Variants of an antibody Fv against a ribonuclease P protein

The target was the ribonuclease P protein component from Stomatobaculum.

Target sequence: MRRFPSIKDNCEFRQIYESGGTRADRNLVLYLCFRPAGDSRIGISASKKIGNSVVRHRVTRVLREIFRLHRHAFTSPCDLIFVVRKDGAKQDYRTLEASFLKLCRAQGILEEARC

Starting Fv, numbered sequentially along each chain: VH: EVQLVQSGAEVKKPGESLKISCKGSGYNILDASIGWVRQMPGKGLEWMGMIYPSSSKTYYSEKFKVQVTISADKSISTAYLQWSSLKASDTAMYYCARSHYDLFDALDYWGQGTLVTVSS VL: DIVMTQTPLSLSVTPGQPASISCRSSQSDPDGNIAYFLHWYLQKPGQSPQLLIYELSSRASGVPDRFSGSGSGTDFTLKISRVEAEDVGVYYCMQTVERPYTFGQGTKVEIK

In silico complex, binder last:
Amino acid sequence: MRRFPSIKDNCEFRQIYESGGTRADRNLVLYLCFRPAGDSRIGISASKKIGNSVVRHRVTRVLREIFRLHRHAFTSPCDLIFVVRKDGAKQDYRTLEASFLKLCRAQGILEEARC
Amino acid sequence: EVQLVQSGAEVKKPGESLKISCKGSGYNILDASIGWVRQMPGKGLEWMGMIYPSSSKTYYSEKFKVQVTISADKSISTAYLQWSSLKASDTAMYYCARSHYDLFDALDYWGQGTLVTVSS
Amino acid sequence: DIVMTQTPLSLSVTPGQPASISCRSSQSDPDGNIAYFLHWYLQKPGQSPQLLIYELSSRASGVPDRFSGSGSGTDFTLKISRVEAEDVGVYYCMQTVERPYTFGQGTKVEIK
Repeated sequence: MRRFPSIKDNCEFRQIYESGGTRADRNLVLYLCFRPAGDSRIGISASKKIGNSVVRHRVTRVLREIFRLHRHAFTSPCDLIFVVRKDGAKQDYRTLEASFLKLCRAQGILEEARC
Repeated sequence: EVQLVQSGAEVKKPGESLKISCKGSGYNILDASIGWVRQMPGKGLEWMGMIYPSSSKTYYSEKFKVQVTISADKSISTAYLQWSSLKASDTAMYYCARSHYDLFDALDYWGQGTLVTVSS
Repeated sequence: DIVMTQTPLSLSVTPGQPASISCRSSQSDPDGNIAYFLHWYLQKPGQSPQLLIYELSSRASGVPDRFSGSGSGTDFTLKISRVEAEDVGVYYCMQTVERPYTFGQGTKVEIK
């Protein structure tokens, strides 16, 4: 599996939480900051409140894979943090993908389908 | 275990300056933010603003933006609320409270409050 | 600014009976964002406020399961299934969907 940029530094997570635009649904919360240039990056916050380490690692892998498959369709480079909600931790791939795409469209980084 | 300890009650005259403090313990101050909440006598809660101690980034409610300054000293885990010139209408209870993105900025731990009385 | 409106402003309850407090947002919320940033606090007489419910329905640590939160769109509700003497105080809803953050005006709960 090809690696892609991720947000790893606690300082960078804090900066995005402090100033990023937000959108949410029942499964995920998206914090988003635009970048001036470069690759988009993903960070995932899956706290112990949503489940054990198996649950948290599974949902993290799923969201990273969704990002890998869709990041080339983003209209602008951005830093994205997805906070996984308790309900989201239990959802299958397609449900999480739908939430991911919906929240990204709401933030204006994916184009709407044309009529 | 998480505690926010505020400075003591203040009795002041109009026109005087004041700086009150909120010291956090039992958590890493760089991982959370501190909000300030006013409660006028017999009234409800009003959000005044907040600070992220890690970056010193602040946000204010427009009502309070020119009335107070919010600051922090992360080396001693302390946030501050400051007036340059107090008015009688500033008489109130002032709470600091911690927020965290994990709780979607809910105020999970509160200080004991600082009563500020401004009278001639 | 988002205005949060609570009803009723005062509530007198017989011990052991249920209580219900409503909170309404002034902003339309077609995406349901406000629900995910809605919180409830209790201020007991002479005390600092304390967090009861965060993120619409999640109970804070140590909060009894007789407290529950619900709602959607612009309308939110805090329910106490069986009111006890220790539940006396003023209840506030709060939104953190956007700054400035705002509280409802409060609902005073008393025991008959």

The structures and the direction of every change in binding were computed predictions, and none was checked by experiment.

1. The first candidate combined VH Leu30→Asp with VH Tyr101→Pro and was predicted to weaken binding relative to the starting design. The backbone of Leu30, in CDR-H1, had hydrogen-bonded to target Arg14, while Tyr101, in CDR-H3, had rested against target Tyr17. The variant could not be placed reliably on the target, so its contacts were unknown. Proline removes the aromatic ring and restricts the backbone, which may have hurt, but the two substitutions could not be judged separately.

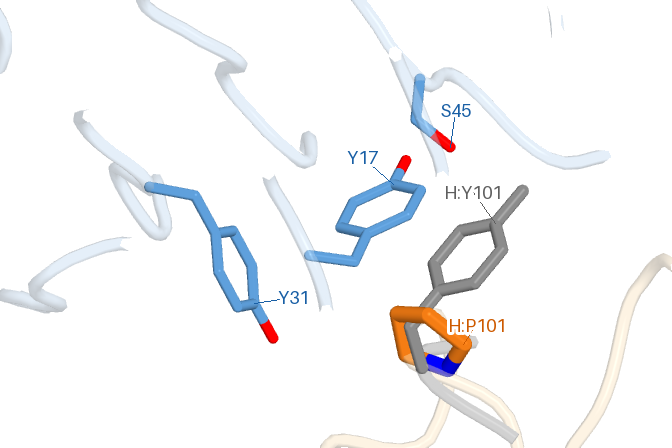
VH Tyr101→Pro, with the old side chain in gray, the new one in orange, and target Tyr17, Tyr31 and Ser45 in blue. Only one of the repeated predictions is pictured each time, with dashes for its possible hydrogen bonds; the discussion ignores those that don't recur across predictions.

2. With VH Tyr52→Lys, predicted affinity decreased from that of the starting design. This CDR-H2 tyrosine had lain against target Glu18, which also took hydrogen bonds from VH Ser54 and Ser55. Lysine might seem a natural partner for a glutamate, but no dependable structure emerged to show such a pair. The flat ring probably offered a fit that a flexible, charged chain could not replace.

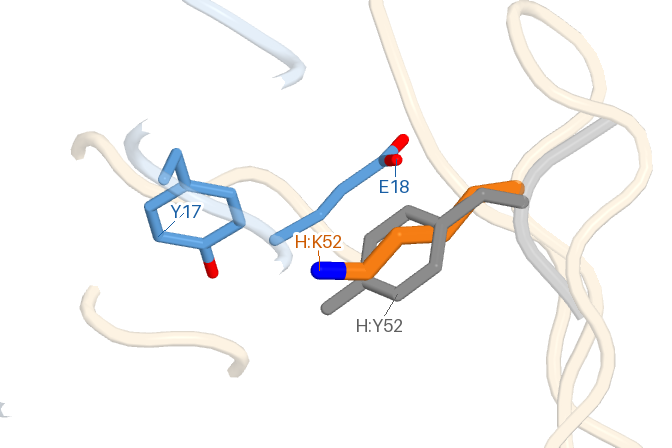
VH Tyr52→Lys beside target Tyr17 and Glu18.

3. VH Tyr101→Gln, made alone, left the Fv less likely to bind, by the model. Glutamine is polar and lacks proline's backbone restrictions, but it has no aromatic face to set against target Tyr17. The modelled complex was too uncertain to read, so the loss of ring packing was only an inferred cause. The starting design remained the running best.

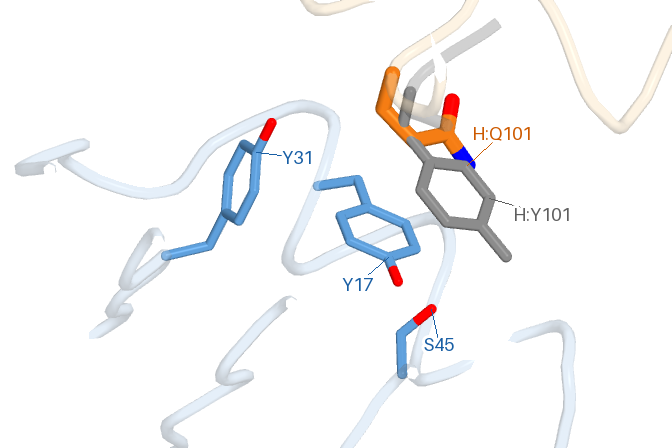
VH Tyr101→Gln with target Tyr17, Tyr31 and Ser45.

4. VH Phe104→Asn and VL Ser58→Asp together were predicted to boost binding greatly. In CDR-H3, Phe104 had packed against target Val29 and Val83, whereas the smaller asparagine only grazed target Val29 and Tyr31. In CDR-L2, Ser58 had lacked a lasting partner, and the aspartate formed a salt bridge with target Arg85. Nearby, VL Glu55 stopped packing against that arginine but kept its own salt bridge to it, and VL Tyr36 lost a hydrogen bond to the backbone of target Arg26. Extra negative charge beside an arginine was a plausible source of the gain, although neither substitution was tested alone. Both were carried forward in the new running best.

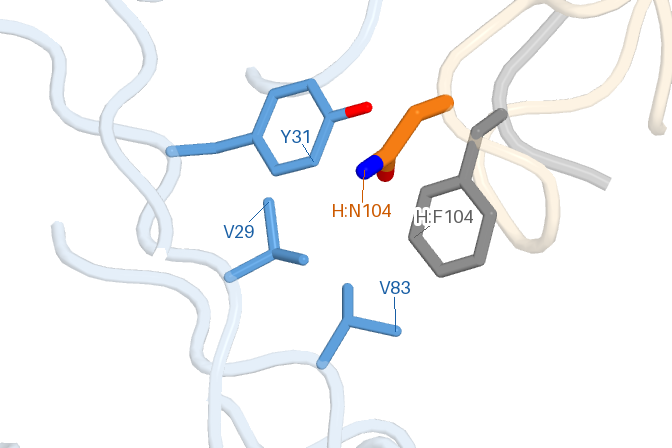
VH Phe104→Asn near target Val29, Tyr31 and Val83.

5. Predicted affinity decreased sharply with VL Asn33→Ile. The asparagine, in CDR-L1, had leaned on target Arg23 and hydrogen-bonded to the backbone of target Ala24. An isoleucine side chain cannot make that bond, and its branched shape may have fitted poorly while offering nothing in return. No trustworthy placement of the variant was available to check this, and the asparagine stayed.

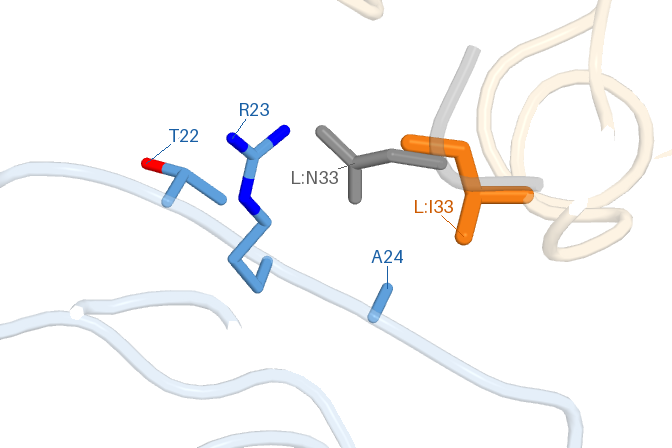
VL Asn33→Ile alongside target Thr22, Arg23 and Ala24.

6. VL Asn33→Phe left predicted binding about where it was. The hydrogen bond to target Ala24 disappeared, but the ring packed against target Arg23 and Ala24 and reached target Lys102, Leu103 and Ala106. The backbone of VL Asp31 also gained a hydrogen bond to target Lys102. The wider contact apparently made up for the lost polar interaction and no more, so the running best did not change.

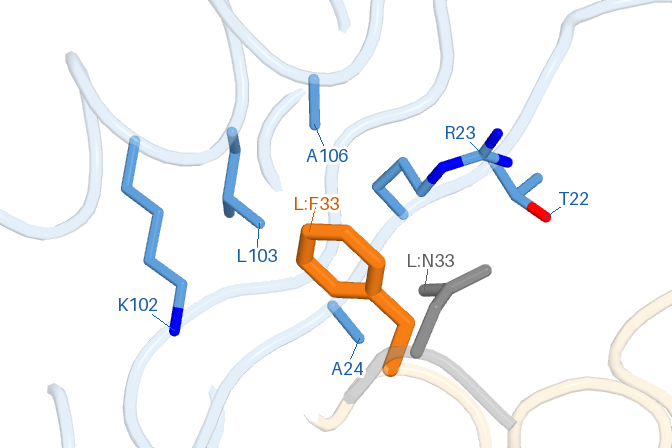
VL Asn33→Phe among target Arg23, Ala24, Lys102, Leu103 and Ala106.

7. The candidate carrying VL Tyr36→Ile was far inferior by the score. This CDR-L1 tyrosine had spread across target Ala24, Asp25, Arg26 and Arg85. Isoleucine still met Ala24 and Arg85 but no longer reached the loop residues Asp25 and Arg26, and a new hydrogen bond between VH Tyr101 and target Tyr17 did not compensate. The site seemed to need the length and broad face of the ring, and the tyrosine was retained.

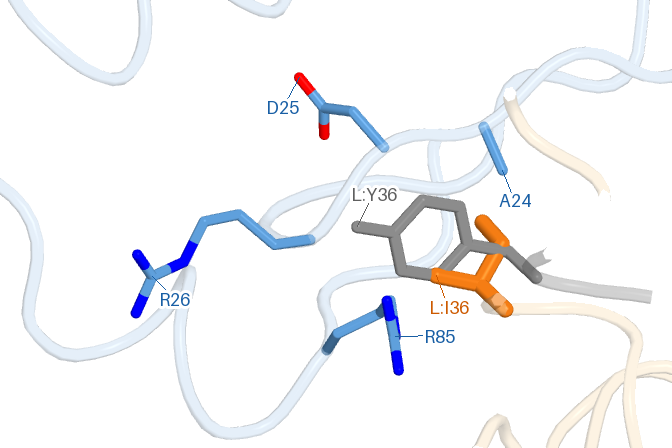
VL Tyr36→Ile with target Ala24, Asp25, Arg26 and Arg85.

8. VL Asn33→Glu was predicted to diminish binding. Glutamate stayed against target Arg23 and formed a salt bridge with it, but gave up the hydrogen bond to the backbone of target Ala24. Charged groups must shed water to pair, so a surface salt bridge often yields little, and here it seemingly did not repay the lost bond. The substitution was dropped.

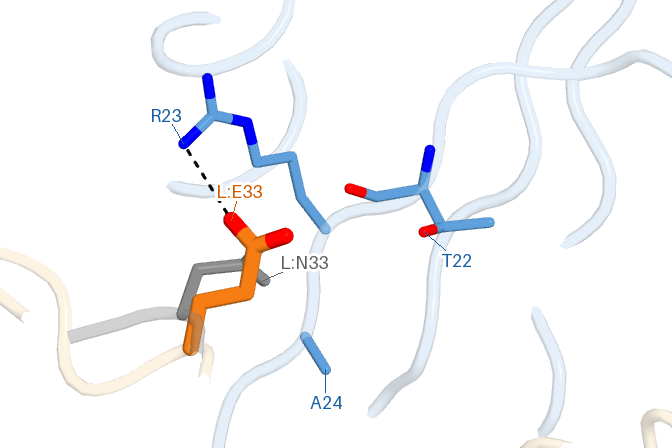
VL Asn33→Glu next to target Thr22, Arg23 and Ala24.

9. Pairing VH Leu30→Thr with VH Tyr101→Trp made the Fv much less likely to bind, by the model. Threonine kept the backbone hydrogen bond to target Arg14 and traded leucine's packing there for a further hydrogen bond. Tryptophan preserved the packing against target Tyr17 and Val83 that Tyr101 had in the running best, added packing against target Ser45, and bonded to target Tyr31 through its backbone. These contacts did not explain so large a loss, and neither substitution could be singled out. Neither was kept.

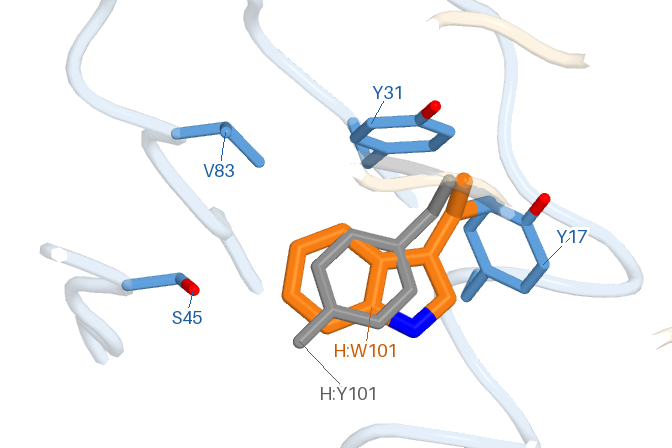
VH Tyr101→Trp amid target Tyr17, Tyr31, Ser45 and Val83.

10. After VH His100→Ala, predicted affinity decreased. Neither side chain made a persistent contact with the target, yet the interface shifted around this CDR-H3 position. VH Tyr101 left target Val83 for target Arg14 and Glu18, hydrogen-bonding to the latter. Meanwhile VH Asp102 lost its hydrogen bond to target Ser47, and VH Tyr59 lost its bond to the backbone of target Glu18. The histidine, which stayed, may have helped hold the loop in shape.

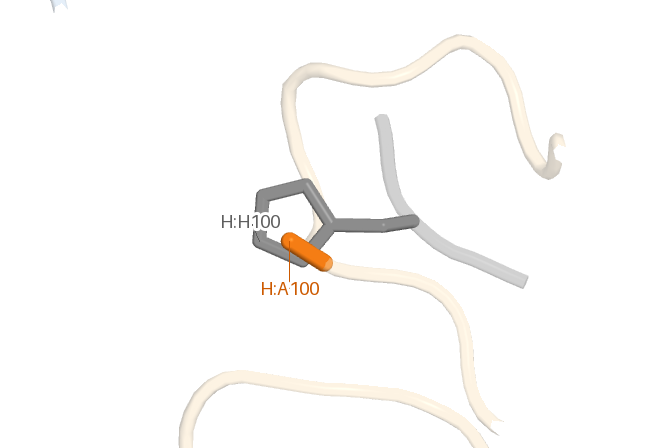
VH His100→Ala, with no target residue near enough to be drawn.

11. VH Ser55→Asp together with VH Leu103→Tyr was predicted to weaken binding substantially. Ser55, in CDR-H2, had hydrogen-bonded to target Glu18, and Leu103, in CDR-H3, had only brushed target Lys49. An aspartate could have repelled the glutamate, or the larger tyrosine could have crowded its surroundings. With two substitutions and no reliable model of the complex, both explanations remained conjecture, and the running best stood.

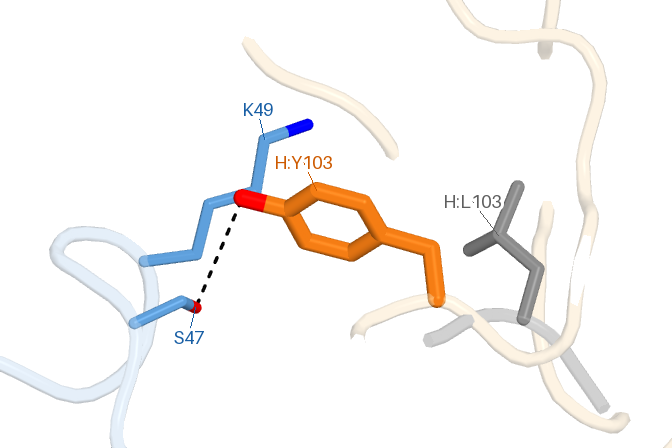
VH Leu103→Tyr near target Ser47 and Lys49.

12. VH Leu30→Glu made no appreciable difference to predicted affinity. The backbone hydrogen bond to target Arg14 survived, while leucine's packing against that arginine was lost and no salt bridge replaced it. This suggested that the position worked mainly through its main chain and could tolerate at least some change of side chain. Leucine was carried forward.

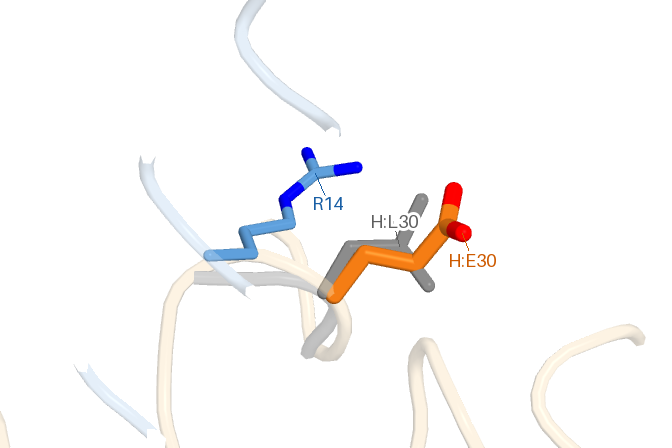
VH Leu30→Glu beside target Arg14.

13. VH Asn104→Leu was inferior to the running best by the score. Leucine packed against target Val29, where asparagine had made only glancing contact with target Val29 and Tyr31, and the backbone of VH Tyr101 gained a hydrogen bond to target Tyr31. The contacts gave no clear reason for the decline. Because the two side chains are similar in size, the loop may have preferred a polar residue here despite the neighbouring valine. Asparagine was kept.

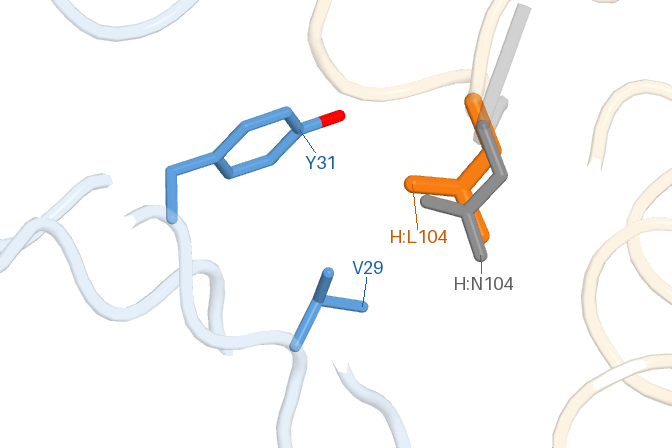
VH Asn104→Leu with target Val29 and Tyr31.

14. VL Asn33→His was predicted to strengthen binding. Like asparagine, histidine lay against target Arg23 and hydrogen-bonded to the backbone of target Ala24, a bond that phenylalanine and glutamate had both lost. The unchanged contacts did not account for the gain, though a flat ring that can also hydrogen-bond may have fitted the arginine more closely. This candidate became the running best.

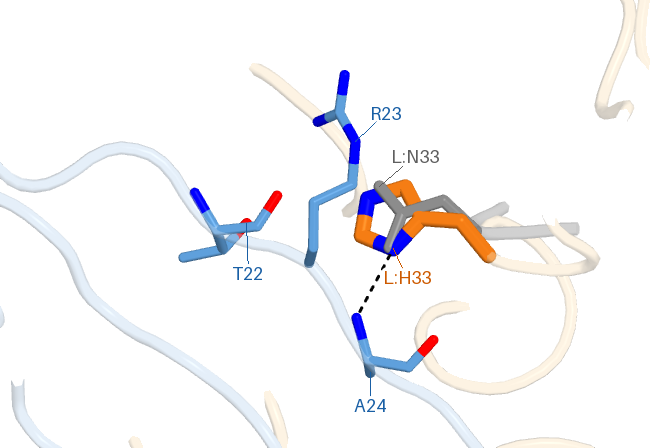
VL Asn33→His alongside target Thr22, Arg23 and Ala24.

15. With VH Asp105→Trp, predicted affinity increased. The aspartate, in CDR-H3, had made no stable contact with the target. Tryptophan packed against target Tyr17 and hydrogen-bonded to target Tyr31, while VL Arg99, in CDR-L3, gained a hydrogen bond to the backbone of target Glu18. The indole probably suited this pair of tyrosines because it supplied both a large aromatic surface and a hydrogen-bond donor. The substitution was kept.

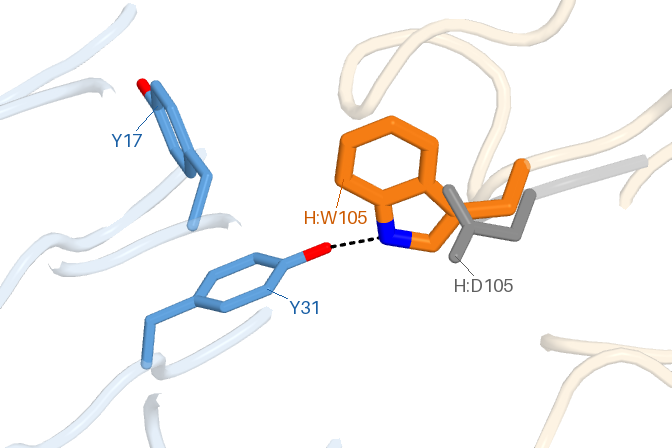
VH Asp105→Trp with target Tyr17 and Tyr31.

Candidate 15 was the best overall and was predicted to bind far more strongly than the starting design. It carried VH Phe104→Asn, VH Asp105→Trp, VL Asn33→His and VL Ser58→Asp. Its interface was modelled with confidence, although VL His33 now showed only its packing against target Arg23, without the bond to target Ala24.

Final sequence: VH: EVQLVQSGAEVKKPGESLKISCKGSGYNILDASIGWVRQMPGKGLEWMGMIYPSSSKTYYSEKFKVQVTISADKSISTAYLQWSSLKASDTAMYYCARSHYDLNWALDYWGQGTLVTVSS VL: DIVMTQTPLSLSVTPGQPASISCRSSQSDPDGHIAYFLHWYLQKPGQSPQLLIYELSDRASGVPDRFSGSGSGTDFTLKISRVEAEDVGVYYCMQTVERPYTFGQGTKVEIK

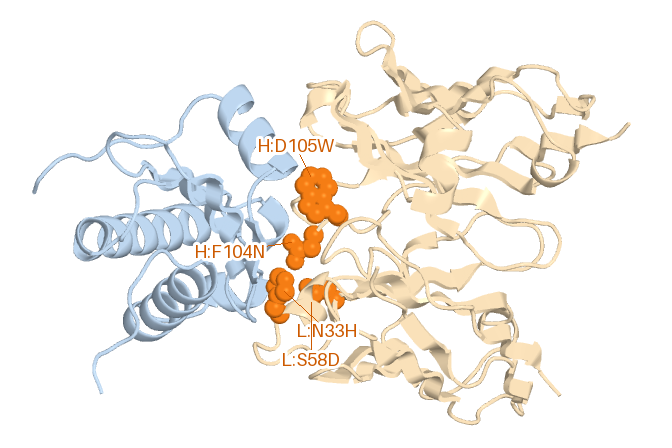
The whole final complex, with the target in pale blue, the binder in pale orange, and the side chains that differ from the start as orange spheres.

Taken together, the predictions favored aromatic side chains against target Tyr17, with tyrosine at VH 101 and tryptophan at VH 105, the latter also bonding to target Tyr31. In the same loop they favored histidine at VH 100 and a small polar asparagine at VH 104, although these made little or no contact, and VH Asp102 engaged target Ser47 and Lys49. Target Glu18 was met by the ring of VH Tyr52 and the neutral hydroxyls of VH Ser54 and Ser55, and target Arg14 by VH Asp31 and the backbone of VH 30.

On the VL side, the predictions favored a broad tyrosine at position 36 across target Ala24 to Arg26, and a polar ring, histidine, at position 33 against target Arg23. The best candidates also set the acidic VL Glu55 and Asp58 against target Arg85.

The predictions went against the non-aromatic replacements tried at VH 52, VH 101 and VL 36, against isoleucine or glutamate at VL 33, and against alanine at VH 100 or leucine at VH 104. They also disfavored VH Thr30 with Trp101 and VH Asp55 with Tyr103, which were judged only as pairs. An added salt bridge or a wider contact surface was not enough by itself to raise predicted affinity.